A binder for this site on a PpiC domain-containing protein from Prochlorococcus has to recognize a chemically mixed surface. Carboxylates and amides project from helices and loops among aromatic and aliphatic side chains. Covering the nonpolar groups releases water, but covering their polar neighbors carries a cost unless the binder replaces the hydrogen bonds they lose.

The target sequence is: MENSFYKKIASWGLLRQIKAEEIIDENISSIRLPNQDEFNNLVKQWCRFNKIESEEALNSWKILNGLIDEKWEVFIVRKWQWSFWCVNNFEDKISNYYLERKSYLDMIEYSIIRVKNQNLANELFLRIKEEEETFEDIASKYSEGIEKKTNGHIGPVPLGNAHPLLAHLLQISEEGKLCSPRMIDNWWVIIRKEKLLNTSLNDEIINKLALELGGVFLNNSIDSFIKKNSLRTNIQ

The starting binder, a nanobody, is: QVQLVETGGGLVQPGGSLRLSCTASGFTFSDYPMTWYRQAPGKQRELVAVIFAKKGNTNYTDSVRGRFTISRDNTKNMVYLQMNSLKPEDTAVYYCNVFNSGSWGQGTQVTVSS

Here is the predicted structure of the unmutated complex.
Amino acid sequence: MENSFYKKIASWGLLRQIKAEEIIDENISSIRLPNQDEFNNLVKQWCRFNKIESEEALNSWKILNGLIDEKWEVFIVRKWQWSFWCVNNFEDKISNYYLERKSYLDMIEYSIIRVKNQNLANELFLRIKEEEETFEDIASKYSEGIEKKTNGHIGPVPLGNAHPLLAHLLQISEEGKLCSPRMIDNWWVIIRKEKLLNTSLNDEIINKLALELGGVFLNNSIDSFIKKNSLRTNIQ
Amino acid sequence: QVQLVETGGGLVQPGGSLRLSCTASGFTFSDYPMTWYRQAPGKQRELVAVIFAKKGNTNYTDSVRGRFTISRDNTKNMVYLQMNSLKPEDTAVYYCNVFNSGSWGQGTQVTVSS
């Protein structure tokens, strides 16, 4: 252990970042290299994410960042190898983690009216239910929330952004069905589910979830490293 | 070089069954998760099933859960998709793939029609 190196890095506020990269390297050493087609695809995806739109821009970026020749290849390949390690290491956890994360990953479109007064909410509900006025018209006239400006419409937004009770009601409701007024977060709300945009499982989602589990693993490993070194030396 | 060859497609009536096979080469097959994807005309390619490498855990897209079964034989470098209770909406070209790989084969056509 290079105690003076870690002290310097800690003083820069980088200890956790540097230790994370060291732990990644310890775990990916046995993962195969991508073939040329796989590598080209990784570069393409990286460029799209980083908004690098030409080969000239990429070459300039690599030079500016000291990532020419083999260093560039290592830089790109490390992320791919870490993803494989995470998927393999957390194989048993991915399906359950997907279920836990699904409410955040799914997107919802819904209509909402919020009023403080229960009697008003009940009256407005009946007007919509009996088709005397549209939901949109009532929302634009009576809603006391910011959704008034969009005729009650919200979304598409992650379902996990909603209040827990609202999210539950939207999950169990049929599309298009008007829900009776409910008290949520000190508002009387009338809701109608417009569309649930279910996340479909794919390689991208599996990678994302595996990397999130990998992040937890890294944090725990870094915490253990810091605790062990605090007991042996004054690294804090 | 990764090579993937899918076979077993064909024309089948609704309610019927097919078994797709995929022969893989050019990598250490037993170390990598394998997937089946499908693509209907005019639609995006979608995951059908995944089988993981270390313990063989599986997962499926909701529309095929309970009807399709993915499996693998690491001694033969093969991945399979058993498709039961087939529906017209299962009509597509089916592709096997190494998880998170940019390499695709030609696929095998599955057509479900009366």

Residues are numbered sequentially along each chain, not by an antibody scheme. All structures here are modeled, so every effect on binding is a prediction rather than a measurement.

At the outset, the binder's CDR2 gathers around the target's Glu91 and Asp92, CDR1 meets Arg32, Phe84 and Asn88, and CDR3 reaches Glu38, Val87, Asp203 and Ile206. Each design is compared with the baseline, the best design up to that point.

F99Y and S101A, placed together in the baseline, shift predicted binding sharply for the worse. In CDR3, Phe99 rests against the target's Val87, Asp203, Ile206 and Asn207. Tyrosine keeps most of that packing, reaches the target's Phe84 and hydrogen bonds to the backbone of Asp203 and Asn207. However, the binder's Tyr37 and Asn100 each lose a hydrogen bond to Asp203, and Ala101 cannot make the one from Ser101 to the target's Glu38. New bonds may simply displace old ones, although neither change can be blamed alone.

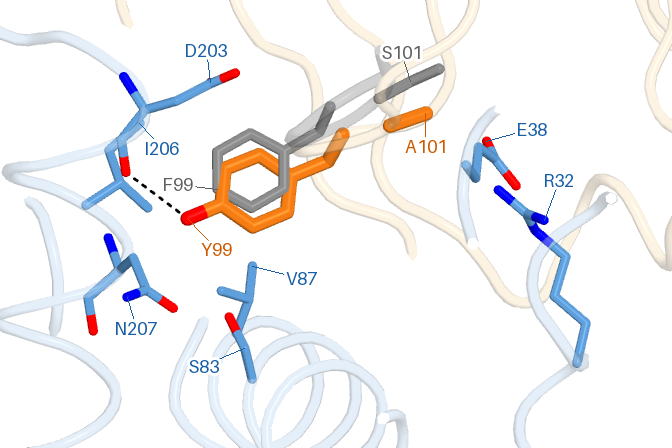
F99Y and S101A near the target's Glu38, Val87, Asp203 and Ile206, with old side chains in gray, new ones in orange and target residues in blue. Throughout, dashed lines are the polar contacts of just the one model drawn; a bond that most other predictions lack is treated as absent in the text.

In a word, the prediction for P33A is worse, and by a wide margin. Pro33 in CDR1 only grazes the target's Val87 and Asn88, and alanine makes no lasting contact. Elsewhere, the binder's Asn57 trades its hydrogen bond to the target's Asp92 for simple packing. These differences hardly explain so large a loss; proline's ring may help by restraining the loop backbone.

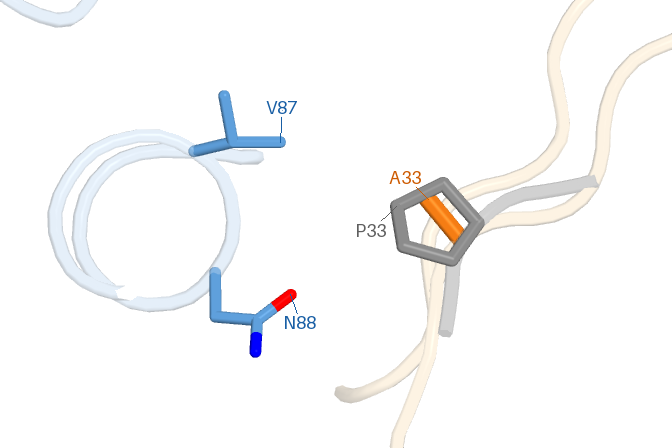
P33A beside the target's Val87 and Asn88.

The computed verdict on N59Y is essentially unchanged binding. Asn59 in CDR2 hydrogen bonds to the target's Ser95 and lies against Leu201. Tyrosine gives up the bond, keeps Leu201 and adds the target's Tyr98, while framework Tyr37 gains contact with the target's Asn202. Extra packing seems to offset the lost polar contact, and the baseline keeps asparagine.

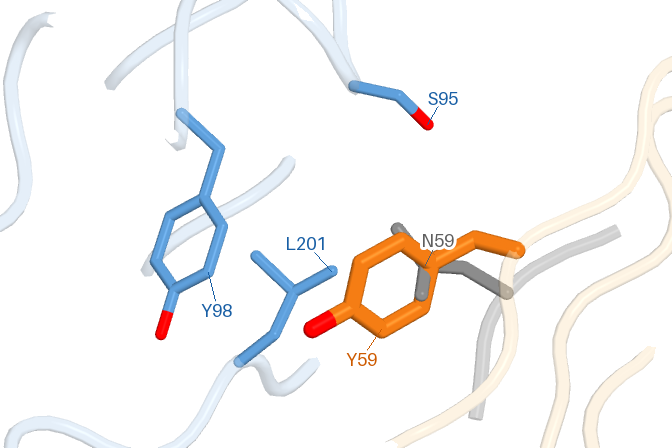
N59Y with the target's Ser95, Tyr98 and Leu201.

For S101L, the short version is likely better binding. In place of serine's hydrogen bond to the target's Glu38, leucine packs against Glu38, Asn41 and Leu42, and its backbone hydrogen bonds to Asn41. Even polar side chains have methylene groups, and with Leu42 these plausibly make a good seat for a large aliphatic residue.

The surrounding interface adjusts too. The binder's Gln1 and Val2 reach the target's Asp37, and Phe27 meets Glu38. The binder's Asp31 and Asn57 lose hydrogen bonds to the target's Asn88 and the Glu91 backbone, respectively, and Tyr32 stops packing against the target's Arg32. This design becomes the baseline.

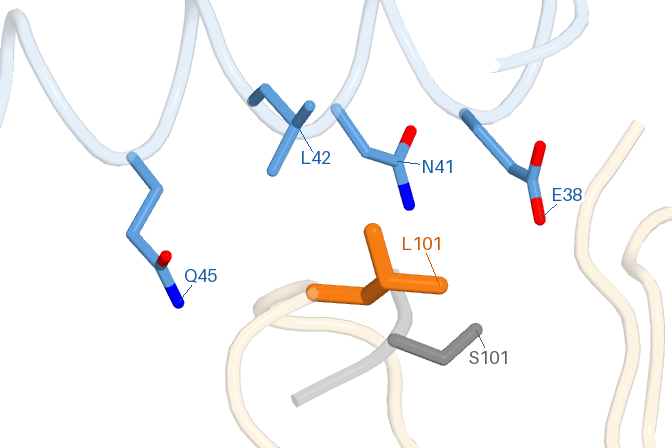
S101L among the target's Glu38, Asn41, Leu42 and Gln45.

The D31S change is predicted to hurt binding severely. In the current baseline, Asp31 of CDR1 forms a salt bridge with the target's Arg32 and leans on Phe84. Serine, shorter and uncharged, scarcely reaches either, which suggests that a small polar group cannot stand in for the carboxylate.

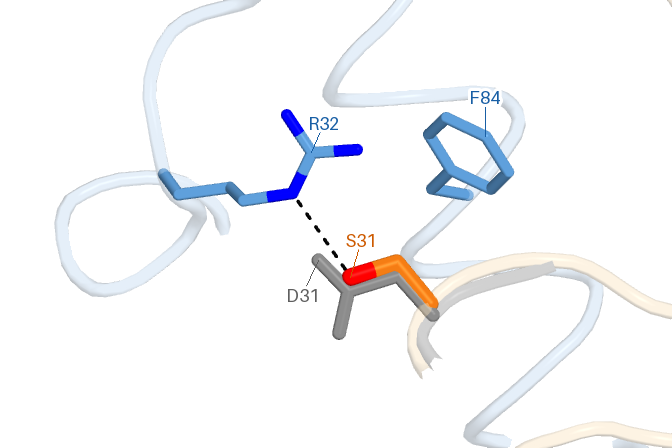
D31S facing the target's Arg32 and Phe84.

With L101A, predicted affinity falls far below the baseline. Alanine still touches the target's Glu38 but loses Asn41 and Leu42. The binder's Val2, Thr28 and Tyr32 also lose contacts with the target's Asp37, Glu38 and Trp80, respectively. Leucine's bulk thus appears both to cover its own patch and to help seat neighboring parts of the nanobody.

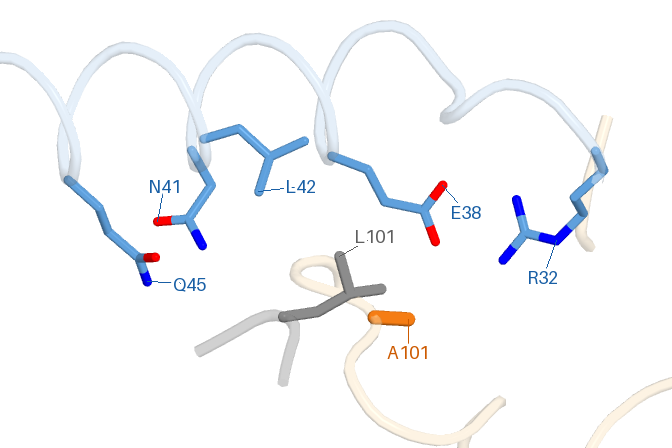
L101A with the target's Glu38, Asn41 and Leu42.

Placing D31L in the baseline shifts modeled binding in a strongly unfavorable direction. Leucine packs against the target's Arg32 and Phe84, the same partners as aspartate, but forms no salt bridge. Since serine and leucine both fare badly, the likeliest requirement is negative charge opposite the arginine, and filling the space is not enough.

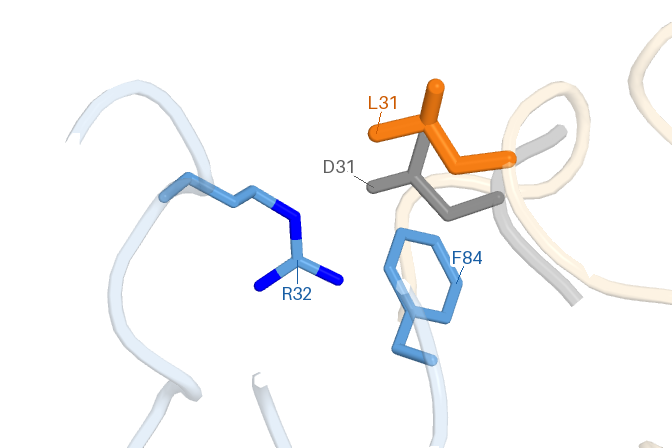
D31L against the target's Arg32 and Phe84.

Summed up in a word, Y32F with N100G is predicted to be better. Tyr32 in CDR1 hydrogen bonds to the target's Glu38 and Trp80 and packs against both, as well as Phe84. Phenylalanine keeps only the packing on Glu38 and Trp80. In CDR3, Asn100 gives up a hydrogen bond to the target's Ser83, and glycine merely brushes Leu42, Gln45 and Asp203. The binder's Thr28 gains a hydrogen bond to Glu38.

A gain despite fewer hydrogen bonds could mean that those bonds barely repay the cost of shedding water, or that glycine lets CDR3 settle more comfortably. The credit cannot be divided between the two changes, and both enter the baseline.

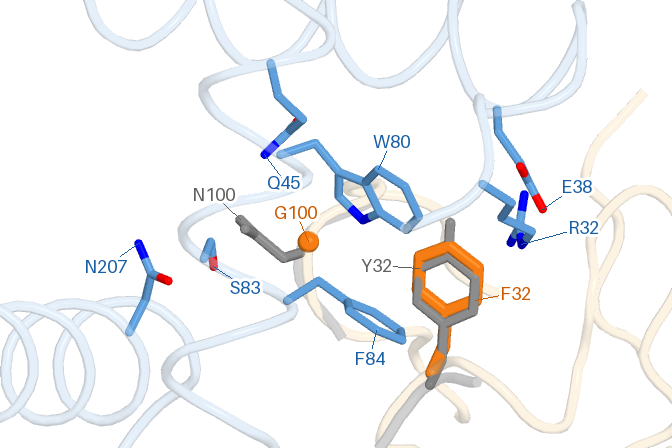
Y32F and N100G with the target's Glu38, Gln45, Trp80, Ser83 and Phe84.

The modeled verdict on G100N with L101G is greatly reduced binding. The restored Asn100 hydrogen bonds to the target's Asp203 and Asn207, and the binder's Phe32 picks up Phe84. Gly101, though, abandons all of leucine's contacts with the target's Glu38, Asn41 and Leu42, and the binder's Val2 comes away from Asp37 and Asn41. The loss echoes L101A, making the missing leucine a likely cause, though this pair does not isolate it.

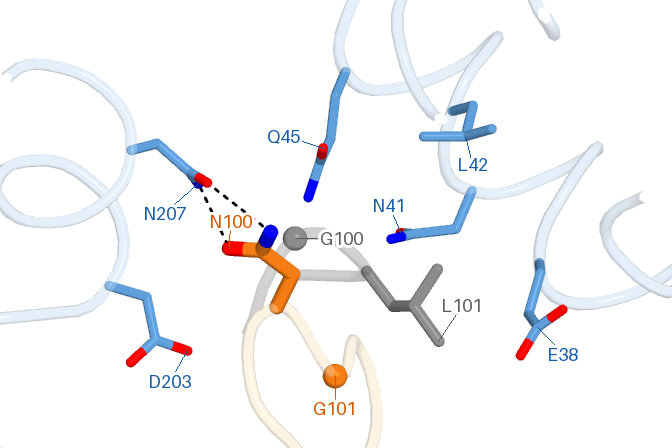
G100N and L101G with the target's Glu38, Asn41, Leu42, Asp203 and Asn207.

In short, F32L likely means worse binding. The phenylalanine ring rests on the target's Glu38 and Trp80, whereas leucine hardly touches them. The binder's Thr28 loses a hydrogen bond to Glu38, and Leu101 its packing on the target's Asn41. New hydrogen bonds from the binder's Gly100 and Gly102 to Gln45, and from Ser103 to Asn41, do not make up the difference. The position seems to favor the reach and flat face of an aromatic ring, so the baseline keeps phenylalanine.

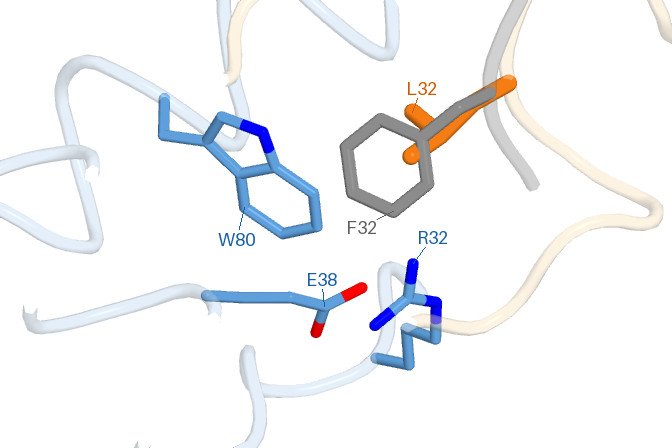
F32L beside the target's Arg32, Glu38 and Trp80.

The K54R change is expected to be about neutral for binding. Either residue at this CDR2 position packs against the target's Asn88 and hydrogen bonds to Glu91 through its backbone. A main-chain bond can survive an exchange of side chains, which probably explains the tolerance. Lysine stays.

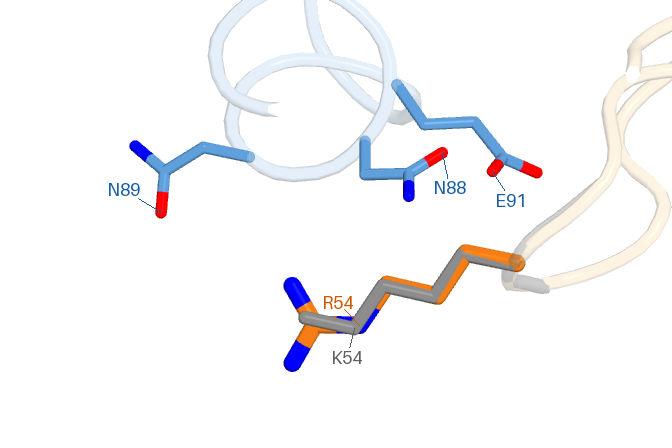
K54R near the target's Asn88, Asn89 and Glu91.

For F32R with F52I, computed affinity is greatly diminished relative to the baseline. The model finds no reliable arrangement of the complex, so new contacts cannot be described. The pair removes two rings: Phe32 from the target's Glu38 and Trp80, and Phe52 of CDR2 from Val87, Glu91, Ile94 and Ile206. A flexible cation and a shorter, branched side chain may cover these surfaces poorly, but their separate effects are unknown.

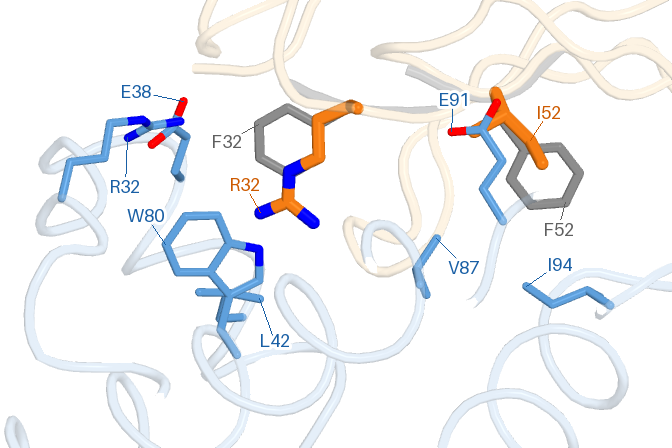
F32R and F52I laid onto the earlier design's pose, with the target's Glu38, Trp80, Val87, Glu91 and Ile94.

G26Y and F99K, introduced into the baseline together, move predicted binding steeply downward, again without a trustworthy docked structure. Gly26 in CDR1 lies at the fringe of the target's Asn35, Asp37 and Glu38, where tyrosine might crowd the interface or strain the loop. Lys99 would bring a charge to the patch around the target's Val87 and Ile206 that phenylalanine covers, though Asp203 is nearby. Either change could be responsible.

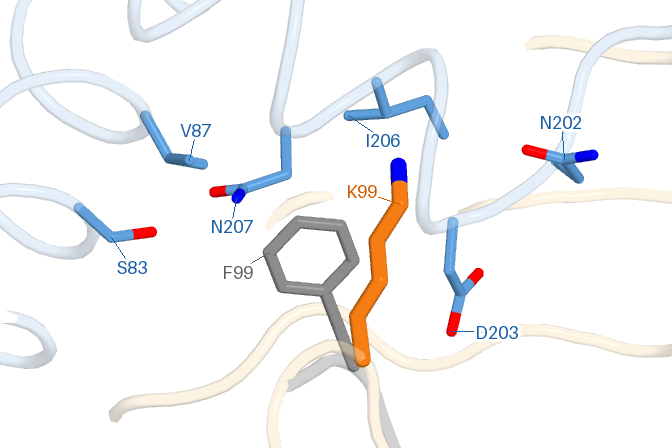
F99K laid onto the earlier design's pose, with the target's Val87, Asp203, Ile206 and Asn207.

The forecast for T35N with L101T comes down to much worse, and the model cannot place this binder with confidence. Thr35 in CDR1 has only slight contact with the target's Asp203, while Leu101 engages Glu38, Asn41 and Leu42. Threonine is shorter and more polar than leucine, so the result fits the other losses at position 101, but Asn35 may also contribute.

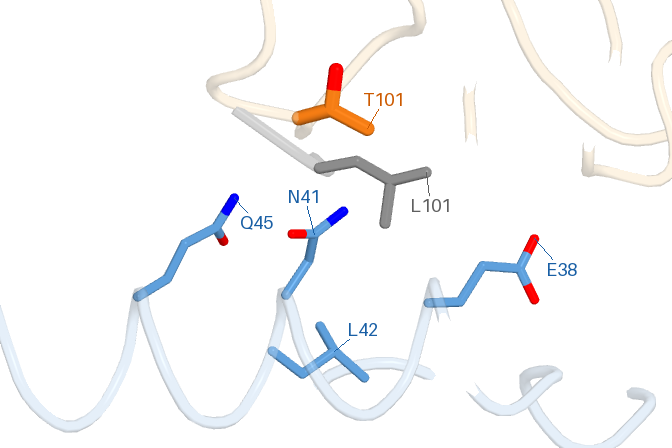
L101T with the target's Glu38, Asn41, Leu42 and Gln45.

The best design overall carries Y32F, N100G and S101L. It is predicted to bind far better than the starting nanobody, and its interface is modeled with confidence.

Its sequence is: QVQLVETGGGLVQPGGSLRLSCTASGFTFSDFPMTWYRQAPGKQRELVAVIFAKKGNTNYTDSVRGRFTISRDNTKNMVYLQMNSLKPEDTAVYYCNVFGLGSWGQGTQVTVSS

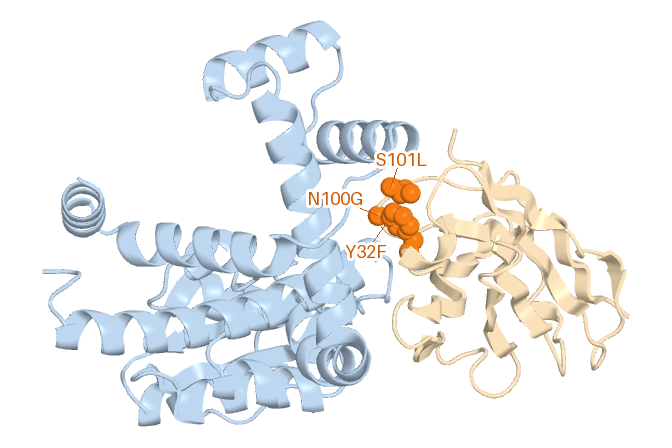
The final complex, with the target in pale blue, the binder in pale orange and side chains that differ from the start as orange spheres.

For this target, the predictions favor a large aliphatic side chain at binder position 101, against the target's Glu38, Asn41 and Leu42, and an aspartate at 31 to pair with the target's Arg32. They favor an aromatic ring at 32 beside the target's Trp80, best as phenylalanine together with Gly100, and proline at 33. The binder's Phe52 and Phe99 cover the target's Val87 and Ile206 and are worth keeping, although they are replaced only in paired changes. The CDR2 hydrogen bonds to the target's Glu91 and Asp92, and those from framework Tyr37 to Asp203, complete the interface, while positions 54 and 59 tolerate arginine and tyrosine, respectively. The predictions argue against shrinking residue 101, neutralizing residue 31, removing the ring at 32 or 33, and giving up good packing merely to add hydrogen bonds.